# Editing a minibinder against an ACT domain-containing protein

This site on a bacterial ACT domain-containing protein posed a mixed chemical problem. A binder had to cover a greasy helix face, satisfy the backbone hydrogen-bonding groups of a strand edge, and accommodate the charged side chains around both. All structures and binding outcomes here were predicted from modeled complexes, not measured.

Target sequence: MHAFHIHYRNTQGTLMRILTAVSRRGLEIHYLRALSSGSEHRADILLEVNPKQIGQLCRDWHAIVDVTDVRVGSPTPEMLGAAAGFGGPHPPASAGASGRSATAAMA

Starting minibinder, 74 residues: MEKDVVDIFLELAEQAMEDARKGKPSISEYKDRLDLLMRLRRLYYRQIGYNPEIDEEFERRKDKIERYIRERER

Predicted complex (target, then binder):
């Protein structure tokens, strides 16, 4: 399991291209989120890959015009727990955070 | 700002629908995008848990894309 941190500019279709590069290779996505600060974006992806596949993916991602950086690292315990499914209900939607009633944020 | 798998799915599904209306990508690319959306649905269940309103949005968008593919093939 390897964690990938892909930095990109949010232009039309860039995140789609990042993710289809993964699915086109038949790889299962075990964790996914996207973060942004201003115009800078980062996709965090957890994949089960070998070193050859890492090289291939990084080359594919760097070929995408608006991808600015690709970093590879070890998954955090939090990422692994989320990937396992029922392991960590701490950030669950069960807190009623889905929708306008969550505007109070403290109930 | 953080986007979870649901936010990402909705964004990508909208992009796929707009591209389909404009005829930009090939039918093969639409099939790849459908496969990605189905994988994101499975991931959403694992990360967040089942929500019937969100699952309905997945199904509605999937059905529209599938119908568009069929119409362009014949």
């Amino acid at each position: 399991m390897h964690a990938f941190h892909i930095h990109y500019r949010n232009t039309q279709g860039t995140l789609m291209r990042i993710l289809t590069a993964v699915s086109r290779r038949g790889l299962e996505i075990h964790y996914l989120r996207a973060l942004s600060s201003g115009s800078e974006h980062r996709a965090d992806i957890l994949l089960e890959v070998n070193p050859k596949q890492i090289g291939q993916l990084c080359r594919d991602w760097h070929a995408i015009v608006d991808v600015t950086d690709v970093r590879v690292g070890s998954p955090t315990p939090e990422m692994l727990g989320a990937a396992a499914g029922f392991g960590g209900p701490h950030p669950p939607a069960s807190a009623g955070a889905s929708g306008r009633s969550a505007t109070a944020a403290m109930a | 700002m953080e986007k979870d798998v649901v936010d990402i799915f909705l964004e990508l599904a909208e992009q796929a629908m707009e591209d389909a209306r404009k005829g930009k990508p090939s039918i093969s690319e639409y099939k790849d995008r459908l496969d990605l959306l189905m994988r994101l649905r499975r991931l959403y269940y694992r990360q967040i848990g089942y929500n019937p309103e969100i699952d309905e949005e997945f199904e509605r968008r999937k059905d529209k894309i599938e119908r568009y593919i069929r119409e362009r093939e014949r």

Initially, binder M1 and K3 paired through their backbones with target S36 and A34. On the binder's first helix, I8 and L12 lay against target L15 and its neighbors. On its second helix, L36 met target L19 and S23, while binder R39 and R42 formed salt bridges with target E28.

Each trial edited the incumbent, meaning the best design so far. Edits always refer to the binder.

## Trial 1: K24R and I48N

When K24R and I48N were introduced, the predicted complex was tighter. Neither binder position, 24 in a loop or 48 in the second helix, held a steady target contact before or after. Binder Q47 newly rested against target A82, so the benefit may have been indirect. Both edits were carried forward.

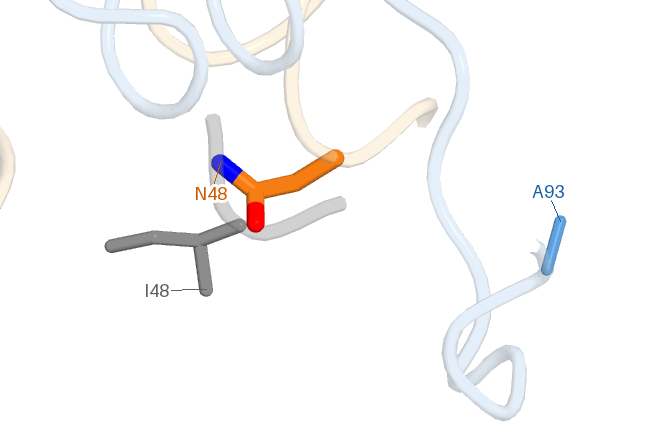
I48N is shown with target A93, with the old side chain gray, the new one orange and the target residue blue. The close-ups each come from a single predicted structure, whose polar contacts are dashed; the description keeps to bonds found in a majority of the models.

## Trial 2: I8L and R33F

The short version for I8L with R33F: much worse predicted binding. Binder I8 had touched target L15, L32, R33 and A34; leucine kept the strand contacts but lost L15. At binder position 33, phenylalanine lay against target M16 as arginine had. Elsewhere, binder R46 lost its hydrogen bond to the target I29 backbone, and binder D35 gained one to target S23.

Isoleucine's branching may have fitted better between the target's helix and strand, but the paired edits left the cause open. Both were discarded.

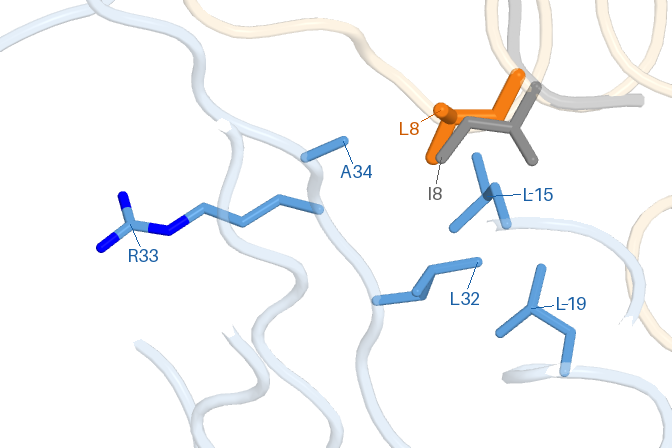
I8L is shown with target L15, L19, L32, R33 and A34.

## Trial 3: K3Q

Once K3Q was introduced, the design became a weaker binder in the model. Both residues paired with target A34 backbone to backbone, so the contacts did not explain the drop. Losing the positive charge may have mattered. The incumbent kept K3.

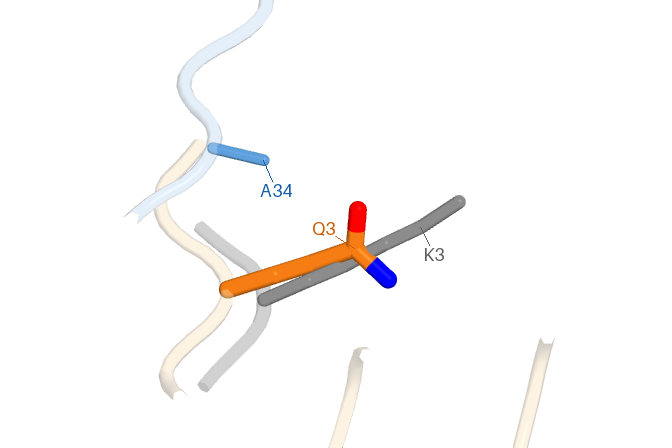
K3Q is shown with target A34.

## Trial 4: Q15E

On this prediction, Q15E made binding stronger. Glutamine, on the binder's first helix, had only grazed target G13 and M16. Glutamate settled against target Q12 and hydrogen-bonded to the G13 backbone, although binder Q47 left target A82. A carboxylate is a good acceptor for backbone NH groups, which plausibly suited this target loop. Q15E was kept.

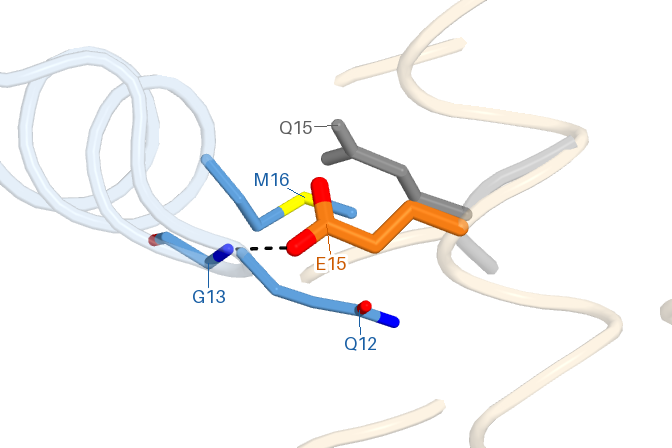
Q15E is shown with target Q12, G13 and M16.

## Trial 5: E2I and R46N

The E2I and R46N variant, set against the incumbent, was predicted to bind about equally well. Isoleucine on the binder's strand still touched target L35 but gave up the salt bridge to target R33. Binder R46 had bonded to the target's E28 side chain and I29 backbone, whereas the shorter asparagine only brushed target E28 and G85. Binder Q47 regained target A82.

Exposed salt bridges often contribute little because water competes for the charges, which could explain the tolerance. Neither edit was kept.

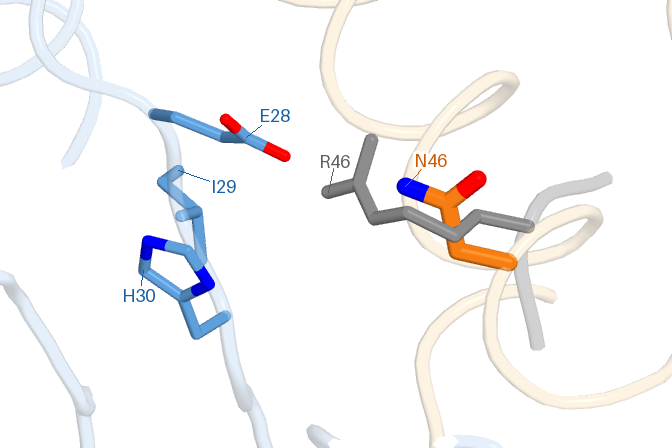
R46N is shown with target E28, I29 and H30.

## Trial 6: R33H

With R33H in place, the modeled complex was about as tight as before. Histidine on the binder's second helix leaned on target M16 just as arginine had, suggesting that this contact did not need a long, charged side chain. The incumbent stood.

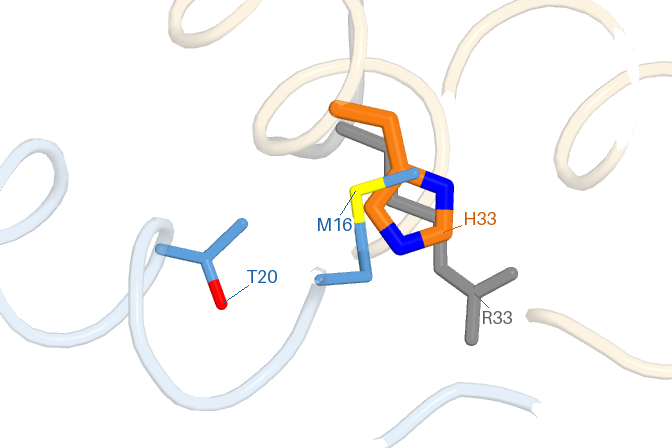
Binder R33H is shown with target M16 and T20.

## Trial 7: L12Q and L36I

The short version for L12Q with L36I: binding was expected to be worse. Binder L12 had covered target L15 and M16, but glutamine reached only M16. Binder I36 retained leucine's contacts with target L19, T20 and S23 and added M16, while binder D35 and R39 gained hydrogen bonds to target S23.

Placing a polar amide on a hydrophobic patch was a plausible cost, though it was not tested alone. Both edits were dropped.

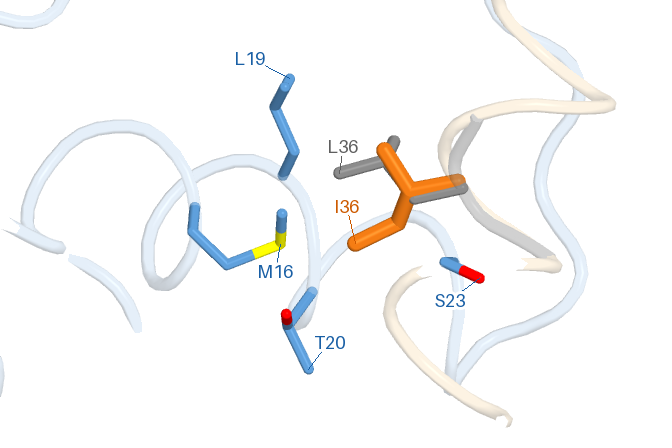
L36I is shown with target M16, L19, T20 and S23, with the old binder laid onto the new pose.

## Trial 8: E11F and L36V

Once E11F and L36V were introduced, the design was predicted to bind more tightly. On the binder's first helix, E11 had hardly reached target N10, whereas phenylalanine lay against target L15, which binder I8 stopped touching. The smaller valine at binder position 36 kept target L19 and T20 and exchanged S23 for M16. Binder D19 also gained a hydrogen bond to target Q12, and binder L40 met target L32.

The pair probably improved nonpolar coverage of the target helix, but neither edit could be credited separately. Both were kept.

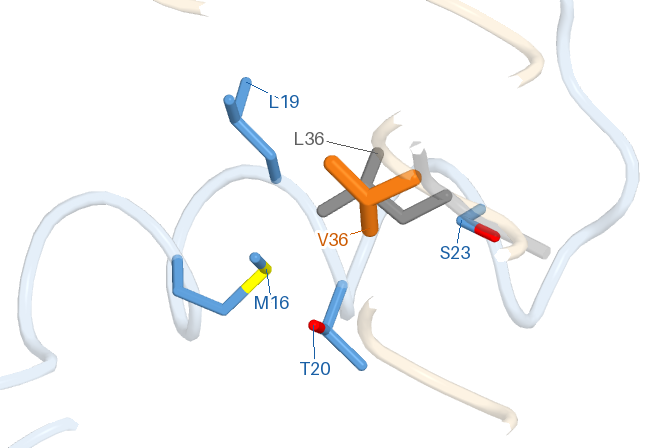
L36V is shown with target M16, L19, T20 and S23.

## Trial 9: M1S and R74Q

On this prediction, M1S with R74Q strengthened binding. Serine preserved methionine's backbone pairing with target S36 and added a hydrogen bond to the same residue. Binder position 74, at the C terminus, had no lasting target contact in either form. A small hydroxyl side chain may have suited the polar end of the strand, although the charge change could also have contributed. Both edits joined the incumbent.

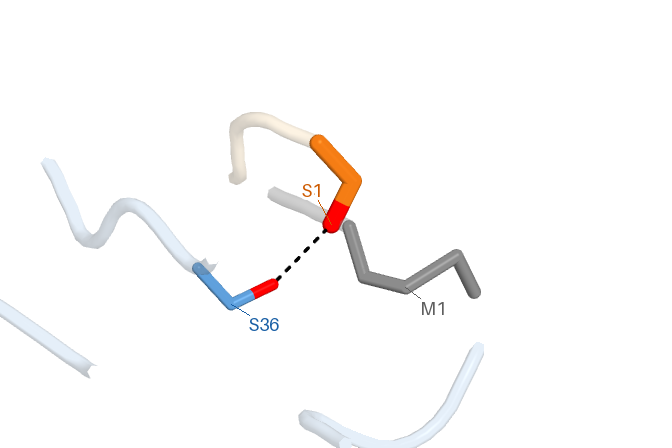
M1S is shown with target S36.

## Trial 10: S28A and R46K

The S28A and R46K variant was computed to bind about as well as the incumbent. Binder position 28, in the second helix, made no steady contact either way. Lysine kept the salt bridge to target E28 but lost arginine's hydrogen bonds to the target I29 and F86 backbones. Binder R39 and R42 lost their bridges to target E28, while binder D35 and R39 gained hydrogen bonds to target S23, perhaps in compensation. Neither edit was kept.

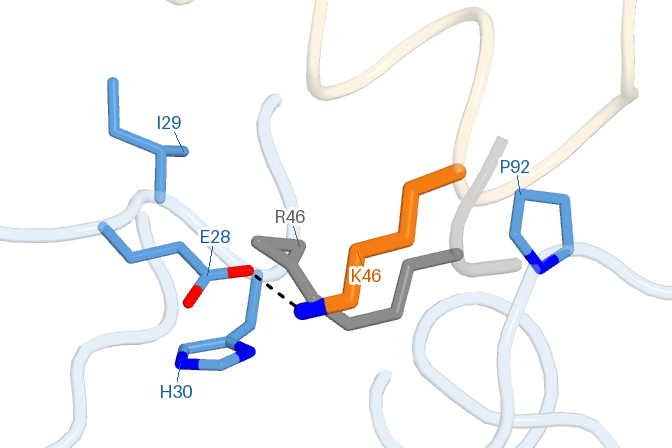
R46K is shown with target E28, I29, H30 and P92.

## Trial 11: E2V and Q47E

When E2V and Q47E were introduced, predicted affinity was essentially no different. Valine lay against target R33 and L35 without the former salt bridge. Binder E47 formed its own bridge to target R33 and, like glutamine, touched target A82. Binder D4 also met target R33, while binder L40 left target L32. Relocating the charge pair apparently brought no net benefit, and the incumbent stayed.

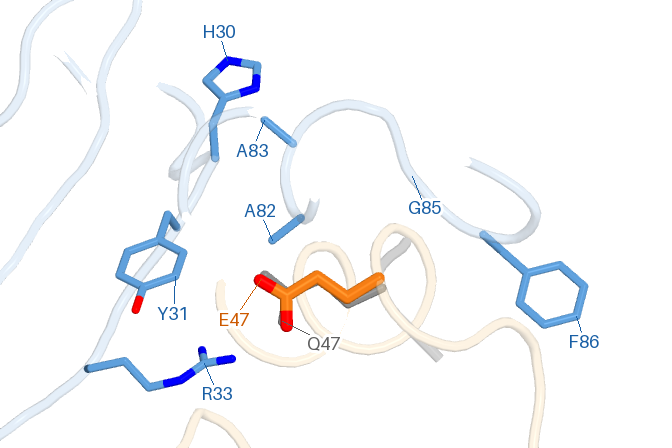
Q47E is shown with target residues including H30, Y31, R33 and A82.

## Trial 12: R46K and Q47E

The short version for R46K with Q47E: likely no change in predicted binding. Lysine held on to target E28 and F86, and traded the target I29 hydrogen bond for bonds to H30 and the A83 backbone. Binder E47 again bridged to target R33 while touching A82, and binder D4 met target R33. However, binder R39 and R42 lost their bridges to target E28, possibly offsetting the gains. Both edits were set aside.

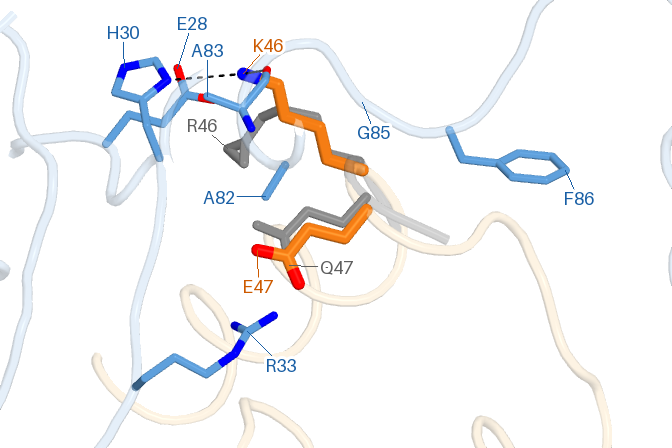
R46K and Q47E are shown with target residues including E28, H30, R33, A82, A83 and F86.

## Trial 13: E2V and Y45R

Once E2V and Y45R were introduced, the modeled binder was neither noticeably tighter nor weaker. Valine again replaced the salt bridge to target R33 with simple packing and kept target L35. Binder position 45, in the second helix, only skimmed target F86 as either residue. The bridge from binder E2 therefore looked dispensable. Neither edit was adopted.

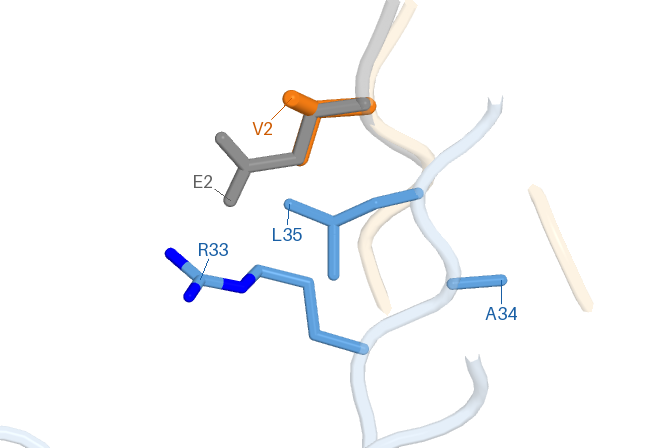
E2V is shown with target R33, A34 and L35.

## Trial 14: D4N and Y44N

On this prediction, D4N with Y44N left binding about the same. Neither binder position, 4 in a loop or 44 in the second helix, engaged the target steadily before or after, which fitted the flat result. The incumbent was unchanged.

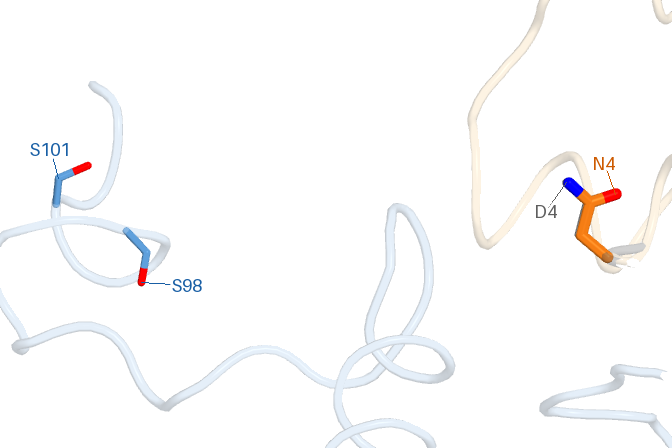
D4N is shown with target S98 and S101.

## Trial 15: D35E and R46K

The D35E and R46K variant, set against the incumbent, was a roughly equivalent binder in the model. Lengthening the acid at binder position 35 left its contact with target S23 marginal. Lysine retained target E28 and F86 but lost I29. Binder R39 and R42 once more lost their bridges to target E28, and R39 gained a hydrogen bond to target S23. This polar network seemed able to rearrange at little cost. Neither edit was kept.

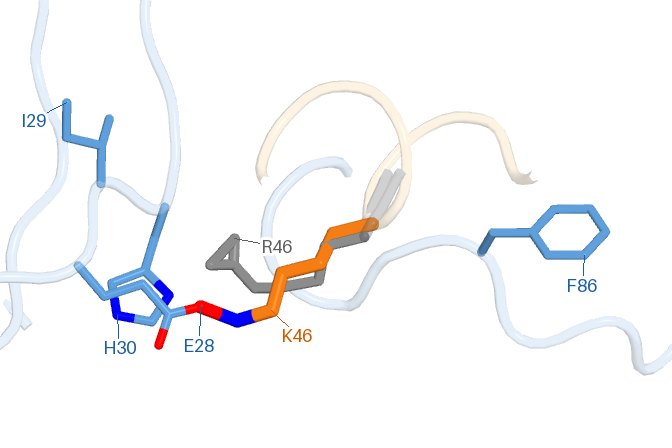
R46K is shown with target E28, I29, H30 and F86.

## Trial 16: D35G and Q47L

When D35G and Q47L were introduced, the predicted complex was about as tight as before. On the binder's second helix, glycine only grazed target S23, as aspartate had, and leucine took over glutamine's contact with target A82. Binder R39 gained a hydrogen bond to target S23, binder L40 left target L32, and binder R46 lost its backbone bond to target F86. Neither edited position appeared very selective, and the incumbent stood.

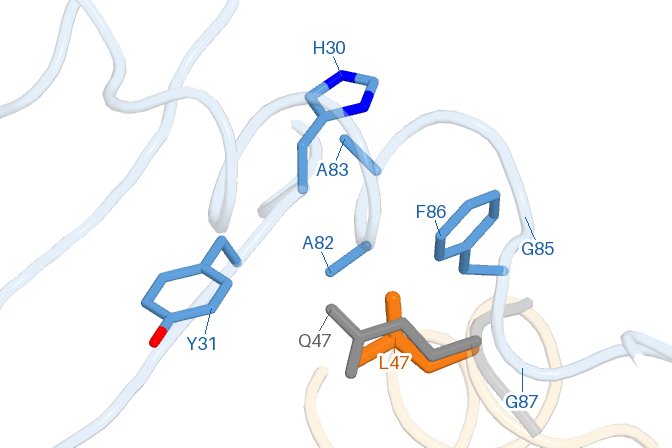
Q47L is shown with target residues including H30, Y31, A82 and F86.

## The final design

The best design emerged from trial 9 and carried M1S, E11F, Q15E, K24R, L36V, I48N and R74Q. It was predicted to bind far better than the starting design, with a confidently modeled interface.

Final sequence: SEKDVVDIFLFLAEEAMEDARKGRPSISEYKDRLDVLMRLRRLYYRQNGYNPEIDEEFERRKDKIERYIREREQ

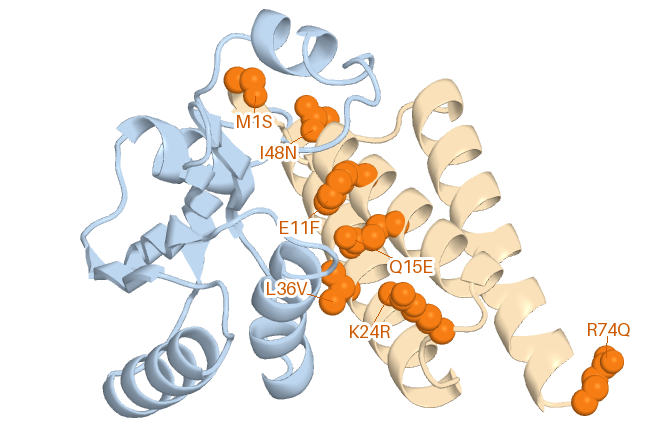
The final complex is shown with the target pale blue, the binder pale orange and the side chains that differ from the start as orange spheres.

## What this target wants from a binder

The predictions favored nonpolar coverage of target L15, M16, L19 and L32, supplied by binder I8, L12, V36 and L40. Binder F11 and V36 helped as a pair, although F11 was not among the final model's main contacts. Binder L43 against target I29 to Y31, and binder D32 opposite target R24, were present at both start and finish but never edited.

Around that core, the models favored backbone pairing with the target strand, with lysine at binder position 3 and, less certainly, serine at position 1. Glutamate at binder position 15, facing the target G13 backbone, was the only improvement isolated as a single edit.

Binder positions 2, 46 and 47 tolerated varied side chains, and rearranging salt bridges around target E28 and R33 brought no predicted gain. The changes to avoid were K3Q, L12Q with L36I, and above all I8L with R33F.